# An antibody Fv against a Haloechinothrix DUF732 domain-containing protein

Target sequence: MRKSGLLPVLVLAAAVSACGSDSAQDQWADELAEAGIEVNEGLTFEDMFERAEVYCDFEDKDTVAQLAEQMLSDEQESSLTAPGQDPAEAAEVYADATWEHICGSGE

Starting heavy (HC) and light (LC) chains, each numbered sequentially: VH: EVKLEESGGGLVQPGGSMKLSCVASGFFFRFQGMNWVRQSPEKGLEWVAEIGDVFKGGGTHYAESVKGRFTISRDDSKSSVYLQMNNLRPEDTGIYYCTRGFHHILDYWGQGTLVTVSA VL: DIVLTQSPASLAVSLGQRATISCRASESVLSNNINYMNWFQQKPGQPPKLLIYSASKRFSGVPARFSGSGSGTDFSLNIHPMEEDDIAMYFCQQSNEYPFTFGGGTKLEIK

The predicted pose of the binder on its target:
């Protein structure tokens, strides 16, 4: 057996910024990220938050979850994915976060 | 508030060409699909063309009756969608509406622009 | 193409009564547990206005007296109670497959 050199790889901890992450956008993004929802390359959670505002024209959260499940299941969709997650479960988190942080703030 | 304003309609002879424009405001245009739908007394409401948003790569779809003659396009920097119509026929006569698509739901419509194809 | 057949073509309803408009699709519009059937209202000189999406969901600002029902191939729009403001043409529309298609329309009047 040849012994490969062990390089001490210092895994950079995710940068812990000193932040007041109390904005609706930040809370929305954090909840999605915890559920394993990822933004595709070239996009930001800010872009996706702005797109999600359209869902507030729809009358209920269950509809948002149905449409979001379709989005998260679509292999040709180039905005949001939920790799390794159940799309229906991820869609419920998406709908909950959208309703609470985007649509609910406009009571 | 969502606003869609069509322009470019008018009278044209059979075999002619015309370009319709639609200017959008009140939403993030590059995140929405756009459609053209026409209406005539003879055929009623008829979907004509769709162009996808940035997430769909601006992909296009056409009704069979216009394929090869009409081209839908968009300019996201101008919040505008266009319909280039070539080799026009009398049956292309109608009011042309620009509509916004979200999950293929045509939620907001412009006032329409009249296209008359007549000898 | 999915053909949508609306009935009746014309309907007169007394104020305060129920109007029911039917739409039958030649093929199912149900995909992934969503019915891709929508309903539009059009008043003279105006564009169509979205009322109902996904068979039964009211769009923003649509009064609760409008309701939709059905699944697969058979759909209905209900208006109850009928009001003078509801005099219009009504269209069903499917977006389950290209080309997207519309019903022929139903003219709703006060009796």
């Amino acid at each position: 057996m040849r012994k490969s050199g062990l390089l001490p790889v210092l895994v950079l901890a995710a940068a812990v910024s000193a932040c007041g992450s109390d904005s609706a956008q930040d809370q929305w993004a954090d909840e999605l990220a915890e559920a394993g929802i990822e933004v595709n390359e070239g996009l930001t959670f800010e872009d996706m938050f702005e797109r999600a505002e359209v869902y507030c024209d729809f009358e209920d959260k269950d509809t948002v979850a149905q449409l979001a499940e379709q989005m998260l299941s679509d292999e040709q969709e180039s905005s949001l994915t939920a790799p390794g997650q159940d799309p229906a479960e991820a869609a419920e988190v998406y709908a909950d976060a959208t309703w609470e942080h985007i649509c609910g703030s406009g009571e | 508030e969502v606003k869609l304003e069509e322009s470019g309609g008018g009278l044209v002879q059979p075999g002619g060409s015309m370009k319709l424009s639609c200017v959008a405001s009140g939403f993030f245009f590059r995140f929405q699909g756009m459609n053209w739908v026409r209406q005539s007394p003879e055929k009623g409401l008829e979907w004509v063309a769709e162009i996808g948003d940035v997430f769909k790569g601006g992909g296009t779809h056409y009704a069979e009756s216009v394929k090869g003659r009409f081209t839908i396009s968009r300019d996201d920097s101008k919040s505008s969608v266009y319909l280039q119509m070539n080799n026009l026929r009398p049956e292309d006569t109608g009011i042309y509406y620009c509509t916004r698509g979200f999950h293929h739901i045509l939620d907001y419509w412009g006032q329409g622009t009249l296209v008359t194809v007549s000898a | 193409d999915i053909v949508l057949t609306q009935s009746p073509a014309s309907l007169a309803v007394s104020l305060g009564q129920r109007a029911t408009i039917s739409c039958r699709a030649s093929e199912s519009v149900l995909s992934n547990n969503i019915n891709y059937m929508n309903w539009f209202q059009q008043k003279p000189g105006q564009p169509p206005k979205l009322l109902i999406y996904s068979a039964s969901k009211r769009f923003s600002g649509v009064p609760a007296r409008f309701s939709g029902s059905g699944s697969g191939t058979d759909f209905s729009l209900n208006i109850h109670p009928m009001e003078e403001d509801d005099i219009a043409m009504y269209f069903c529309q499917q977006s389950n497959e290209y080309p997207f298609t519309f019903g022929g329309g139903t003219k709703l009047e006060i009796k």

All structures and binding outcomes described here were predicted computationally, not measured.

## Candidate 1

As a result of changing HC aspartate 107 to glycine and LC asparagine 32 to serine, predicted affinity rose. Neither position touched the target steadily, before or after. HC Phe55 gained a backbone hydrogen bond with target Ser78, suggesting an indirect effect. Both changes were kept.

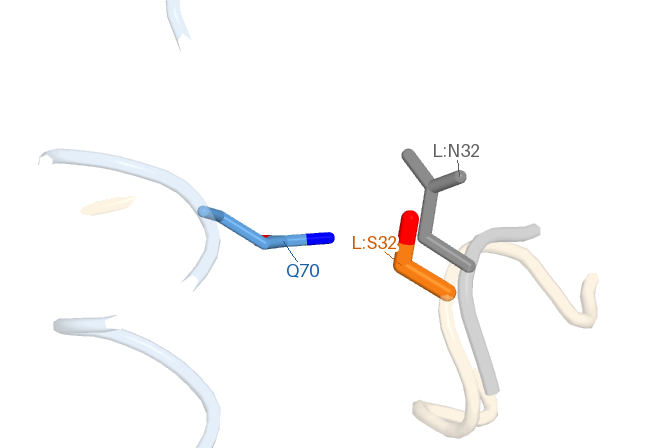
LC asparagine 32 to serine near target Gln70, with the old side chain gray, the new one orange and the target blue. These views use one predicted model apiece and draw its polar contacts as dashes; the text follows the consensus of the predictions, so the two can differ.

## Candidate 2

Changing HC phenylalanines 31 and 55 to leucine was computed to weaken binding relative to the best design so far. HC Leu31 hydrogen-bonded through backbone with target Arg51 but lost Glu50, while HC Leu55 lost target Ser78 and Ser79. Neighboring HC Lys56 also lost its salt bridges. Leucine probably covered less surface than the rings, which were retained.

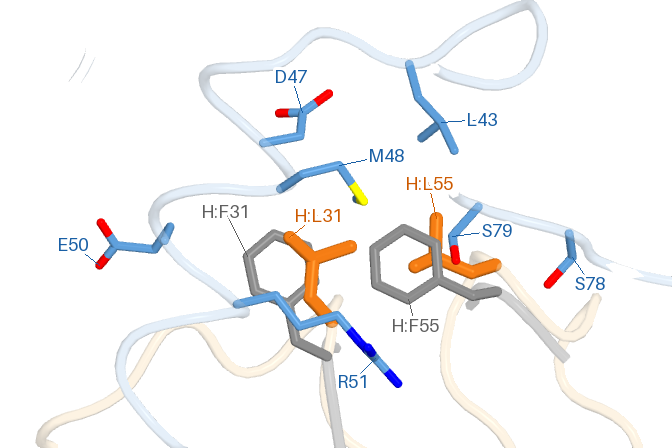
HC phenylalanines 31 and 55 to leucine, with target Leu43, Asp47, Met48, Glu50, Arg51, Ser78 and Ser79.

## Candidate 3

For HC lysine 56 to arginine, the prediction was that binding held. Either positive side chain in this CDR-H2 position formed salt bridges with target Asp74 and Glu77, so lysine stayed.

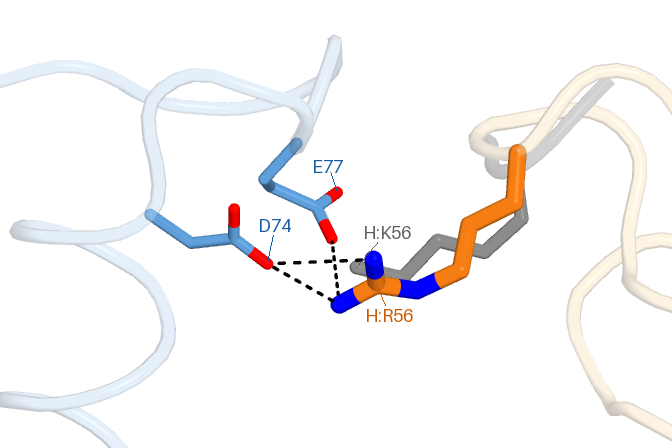
HC lysine 56 to arginine, with target Asp74 and Glu77.

## Candidate 4

Evaluated next, LC tyrosine 53 to arginine was predicted to bind far more weakly and was discarded. The framework tyrosine had rested against target Phe58 and Thr63. No reliable binding arrangement emerged with arginine, whose charge and flexibility may have suited that patch poorly.

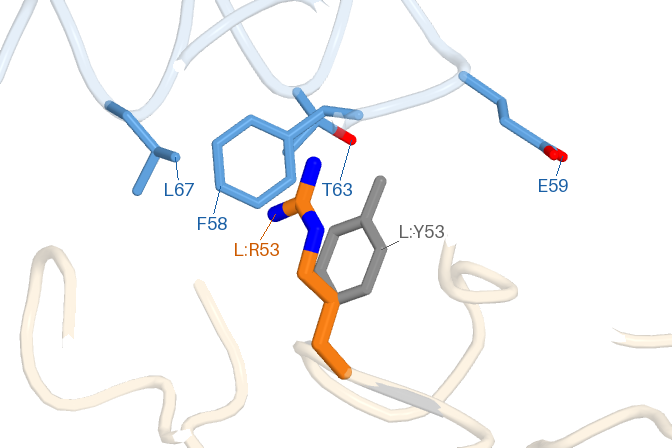
LC tyrosine 53 to arginine, overlaid on the earlier design's pose, with target Phe58, Glu59, Thr63 and Leu67.

## Candidate 5

Once HC phenylalanine 55 to histidine and HC phenylalanine 102 to tryptophan were introduced, expected binding fell sharply. HC Phe55 had lain against target Leu43, Met48, Arg51 and Ser79, and HC Phe102 against target Val54, Tyr55 and Phe58. Added polarity at the first site or bulk at the second could have been responsible, but the new complex was too uncertain to tell. Neither change was kept.

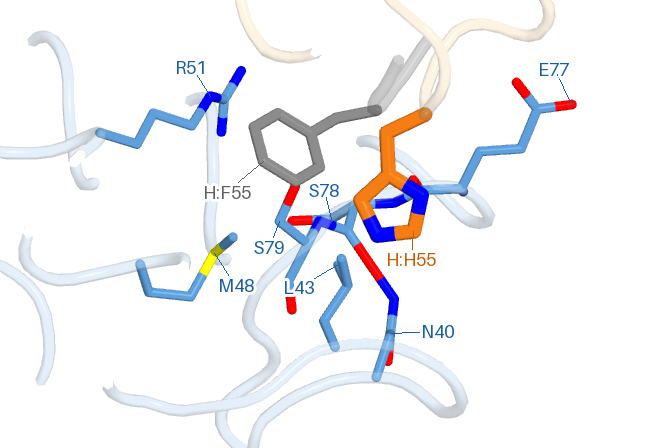
HC phenylalanine 55 to histidine, with target Leu43, Met48, Arg51 and Ser79.

## Candidate 6

With HC isoleucine 105 to glycine and LC phenylalanine 59 to tryptophan, the binder was predicted to hold the target far less firmly. The old side chains had touched target Phe58 and Asp57, respectively, and the new ones could not be placed reliably. Glycine may have left a gap, or tryptophan may have crowded its neighbors. Both were dropped.

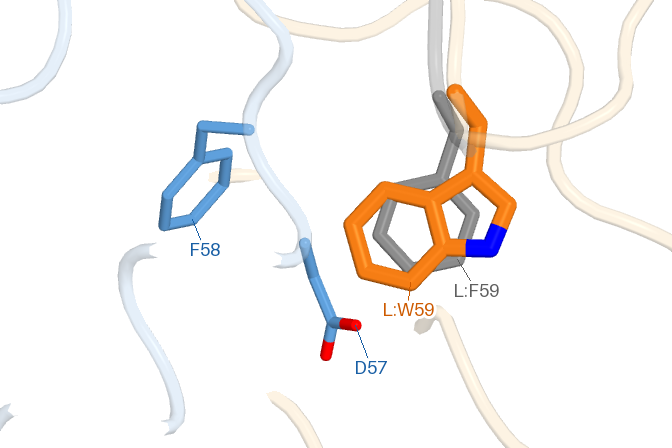
LC phenylalanine 59 to tryptophan, overlaid on the earlier design's pose, with target Asp57 and Phe58.

## Candidate 7

As a result of HC lysine 56 to arginine and LC isoleucine 34 to arginine, predicted affinity increased. LC Arg34 reached target Leu67 as well as Gln66. HC Arg56 kept the salt bridge to target Asp74 but only leaned on Glu77. Elsewhere, LC Tyr53 gained a hydrogen bond to the backbone of target Phe58, as did LC Ser60 to target Glu59.

Because HC Arg56 alone had been neutral, the gain probably depended on the longer LC Arg34. Both were carried forward.

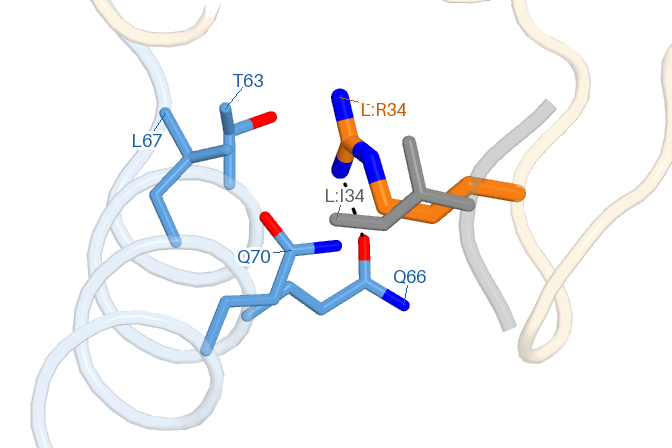
LC isoleucine 34 to arginine, with target Thr63, Gln66, Leu67 and Gln70.

## Candidate 8

Changing HC isoleucine 105 and HC tyrosine 108 to aspartate gave a strongly negative computed outcome. The isoleucine had touched target Phe58, and the tyrosine had hydrogen-bonded to target Asp57. No dependable complex emerged, plausibly because the new negative charges faced a nonpolar ring and another acid. The pair was rejected.

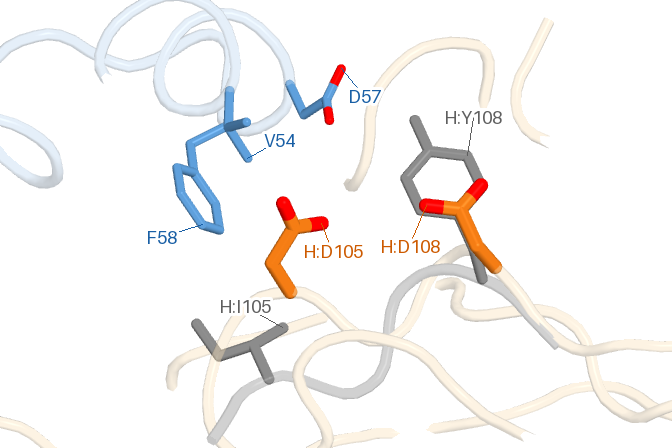
HC isoleucine 105 and tyrosine 108 to aspartate, overlaid on the earlier design's pose, with target Val54, Asp57 and Phe58.

## Candidate 9

For LC methionine 37 to leucine, modelled binding held about level. Neither side chain made steady contact with the target. HC Gln32 settled against target Val54 without evident benefit, and methionine stayed.

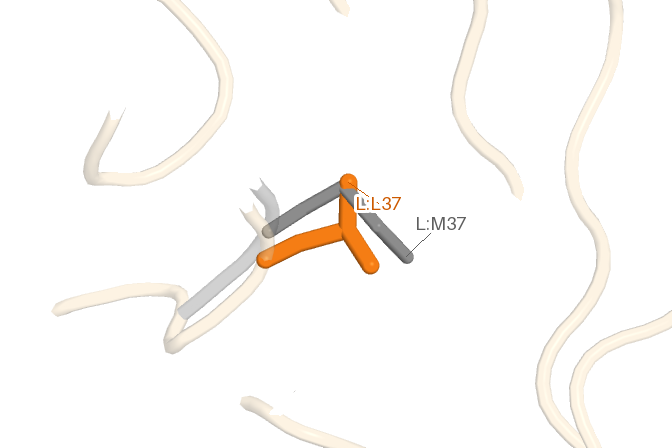
LC methionine 37 to leucine, with no target residue close enough to draw.

## Candidate 10

Evaluated together, HC phenylalanine 55 to arginine and HC tyrosine 108 to aspartate gave much weaker predicted binding and were discarded. The new geometry was unreliable, but either charge could have been costly: arginine replaced a ring beside target Leu43, Met48 and the positive Arg51, while aspartate replaced a partner of the negative Asp57.

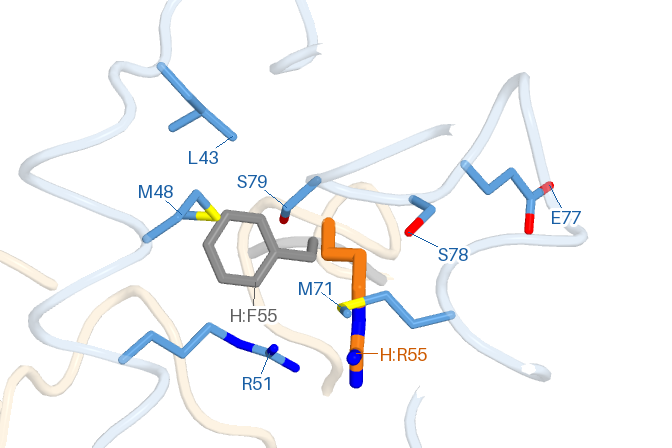
HC phenylalanine 55 to arginine, with target Leu43, Met48, Arg51 and Ser79.

## Candidate 11

Once HC phenylalanine 55 to leucine and LC tyrosine 36 to asparagine were introduced, expected binding decreased. HC Leu55 touched the same patch but lost the backbone hydrogen bonding with target Ser78, and LC Asn36 lost the bond to target Gln70. Gains elsewhere, including a salt bridge from HC Arg56 to target Glu77, apparently did not compensate. Neither change was kept.

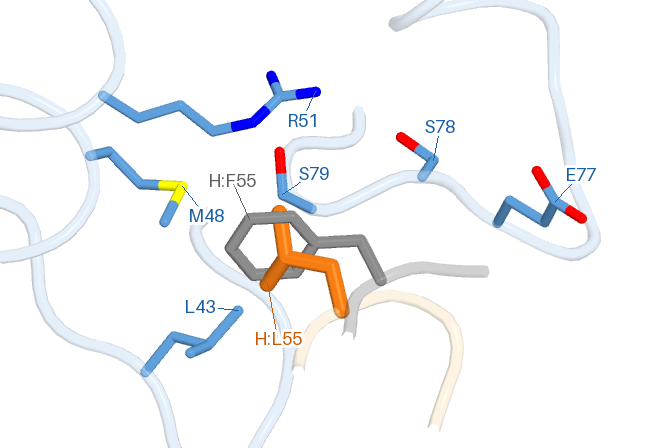
HC phenylalanine 55 to leucine, with target Leu43, Met48, Arg51, Ser78 and Ser79.

## Candidate 12

With HC phenylalanine 102 to tyrosine and LC arginine 34 to alanine, the modelled binder held the target far less firmly. HC Tyr102 preserved the ring's contacts and added a hydrogen bond to target Tyr55, whereas LC Ala34 lost target Leu67 and only grazed Gln66 and Gln70. HC Arg56 also came near the like-charged target Arg51, and LC Tyr53 lost its bond to the target backbone. Either lost packing or the cost of burying a hydroxyl could have contributed, and both changes were dropped.

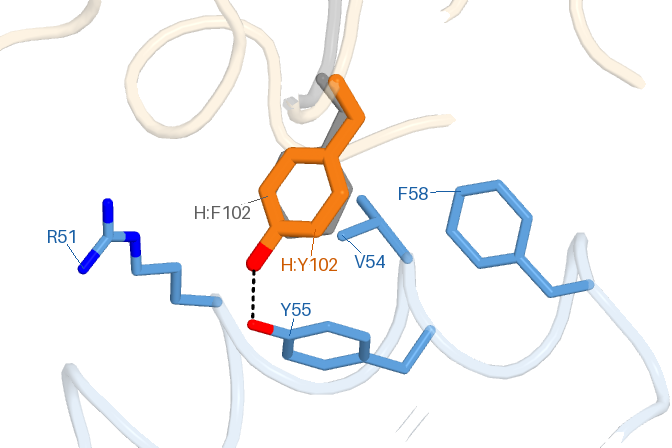
HC phenylalanine 102 to tyrosine, with target Arg51, Val54, Tyr55 and Phe58.

## Candidate 13

As a result of LC phenylalanine 59 to tyrosine, predicted affinity improved, giving a new best design so far. Both rings lay against target Asp57 and Phe58, and LC Arg34 lost contact with target Gln66, so the contacts did not explain the gain.

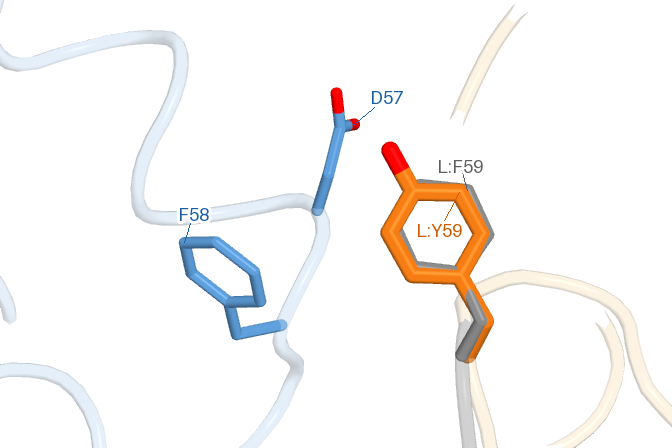
LC phenylalanine 59 to tyrosine, with target Asp57 and Phe58.

## Candidate 14

HC phenylalanine 28 to histidine, HC glutamine 32 to valine, HC glycine 57 to asparagine and LC tyrosine 36 to phenylalanine were computed together, and the outcome favored binding. In CDR-H1, His28 stayed against target Glu50 and added a hydrogen bond to Glu53, while HC Val32 made nonpolar contact with target Val54, which glutamine had only brushed. HC Asn57 made no steady contact, and LC Phe36 gave up the hydrogen bond to target Gln70.

LC Arg34 gained contact with target Gln66 and Leu67, while losses included the salt bridge from HC Asp53 to target Arg51. A closer fit may have outweighed the lost polar bonds, though no single change could be credited. All were carried forward.

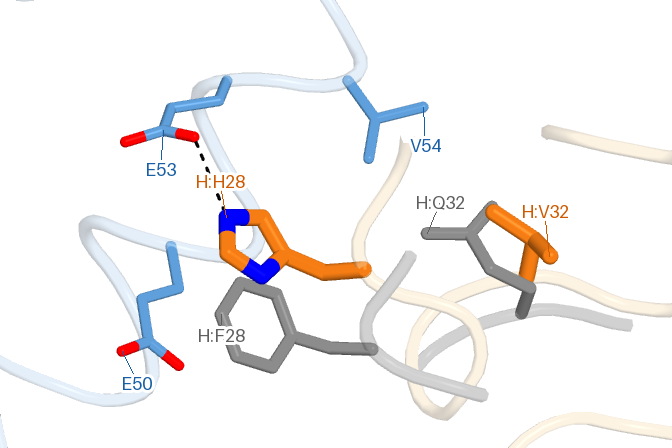
HC phenylalanine 28 to histidine and glutamine 32 to valine, with target Glu50, Glu53 and Val54.

## Candidate 15

For HC arginine 56 to lysine, HC tyrosine 108 to arginine, LC serine 32 to valine and LC tyrosine 53 to phenylalanine, predicted binding worsened. HC Lys56 paired with target Glu77 instead of Asp74, HC Arg108 formed a salt bridge with target Asp57, and LC Val32 made no steady contact. LC Phe53, lacking the hydroxyl, lost the hydrogen bond to target Thr63. Bonds from LC Lys57 to target Asp60 and from HC Phe55 to target Ser78 also disappeared. These losses may have outweighed the new charge pairing, and the set was rejected.

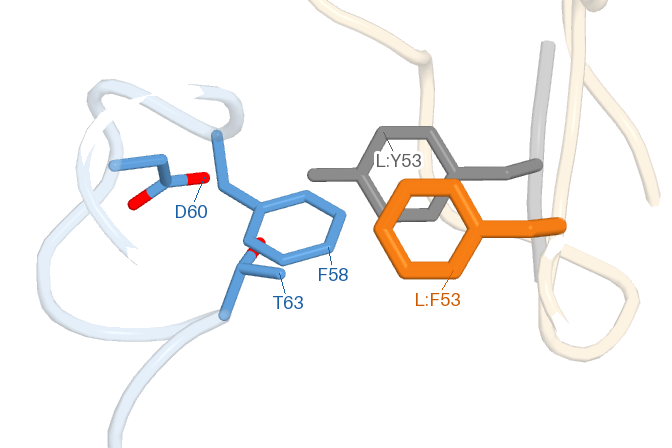
LC tyrosine 53 to phenylalanine, with target Phe58, Asp60 and Thr63.

## Candidate 16

Evaluated with LC asparagine 33 to glycine and LC asparagine 96 to leucine, the binder was predicted to bind about as strongly as the best design so far. With either residue, LC position 33 only grazed target Gln66, and LC position 96 had no steady partner. Neither change was adopted.

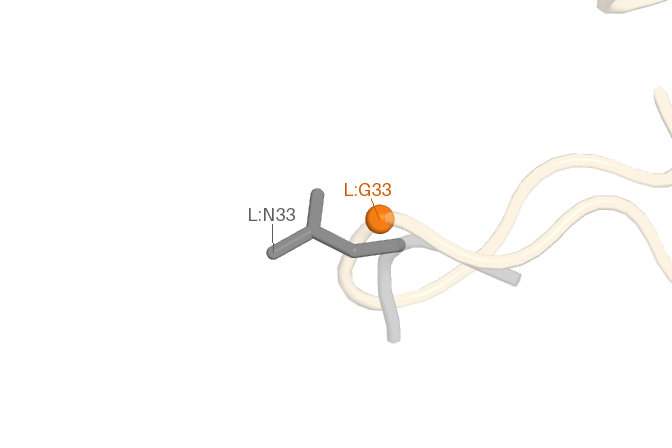
LC asparagine 33 to glycine, with no target residue close enough to draw.

## Candidate 17

Once LC asparagine 33 to glycine and LC tyrosine 59 to phenylalanine were introduced, expected binding stayed about level. Either ring rested on target Phe58, suggesting that the hydroxyl mattered little in this setting despite its earlier benefit. The changes were not kept.

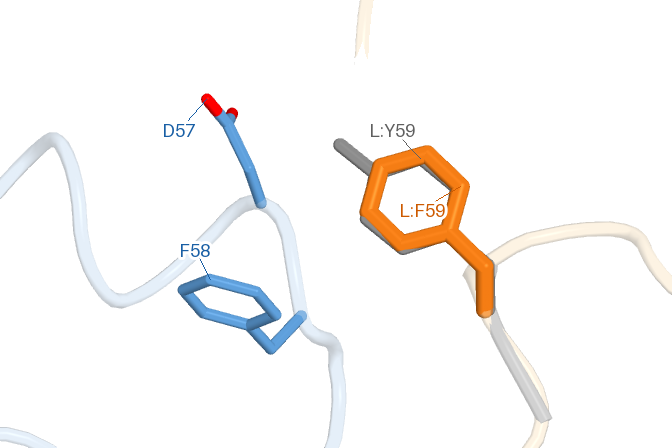
LC tyrosine 59 to phenylalanine, with target Asp57 and Phe58.

## The best design and what the target favored

Candidate 14 was the best overall, with far better predicted binding than the start and an interface modelled with moderate confidence. It had acquired HC His28, Val32, Arg56, Asn57 and Gly107, and LC Ser32, Arg34, Phe36 and Tyr59.

Final sequence: VH: EVKLEESGGGLVQPGGSMKLSCVASGFHFRFVGMNWVRQSPEKGLEWVAEIGDVFRNGGTHYAESVKGRFTISRDDSKSSVYLQMNNLRPEDTGIYYCTRGFHHILGYWGQGTLVTVSA VL: DIVLTQSPASLAVSLGQRATISCRASESVLSSNRNFMNWFQQKPGQPPKLLIYSASKRYSGVPARFSGSGSGTDFSLNIHPMEEDDIAMYFCQQSNEYPFTFGGGTKLEIK

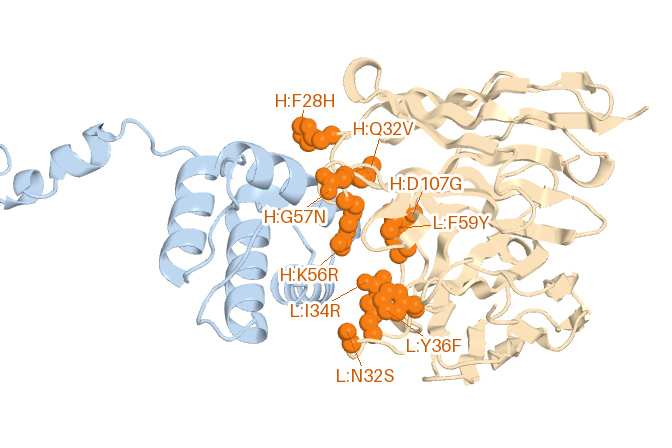
The final complex, with the target pale blue, the binder pale orange and side chains that differ from the start as orange spheres.

The predictions favored aromatic and nonpolar side chains around target Val54, Tyr55 and Phe58, supplied by HC Val32, Phe102, His103 and Ile105 and LC Tyr53 and Tyr59. They also favored designs with HC His28 and Phe31 along the helix around target Glu50, HC Phe55 against target Leu43 and Met48, and the long LC Arg34 across target Gln66 and Leu67. Positive side chains met the surrounding acids: HC Arg30, Arg56 and Arg100 and LC Lys57 paired with target Asp47, Asp74, Asp57 and Asp60, respectively.

The predictions disfavored arginine at LC 53. On evidence from combined changes only, they also argued against replacing HC Phe55, enlarging HC Phe102, placing acids at HC 105 or 108, and shortening HC Ile105 or LC Arg34.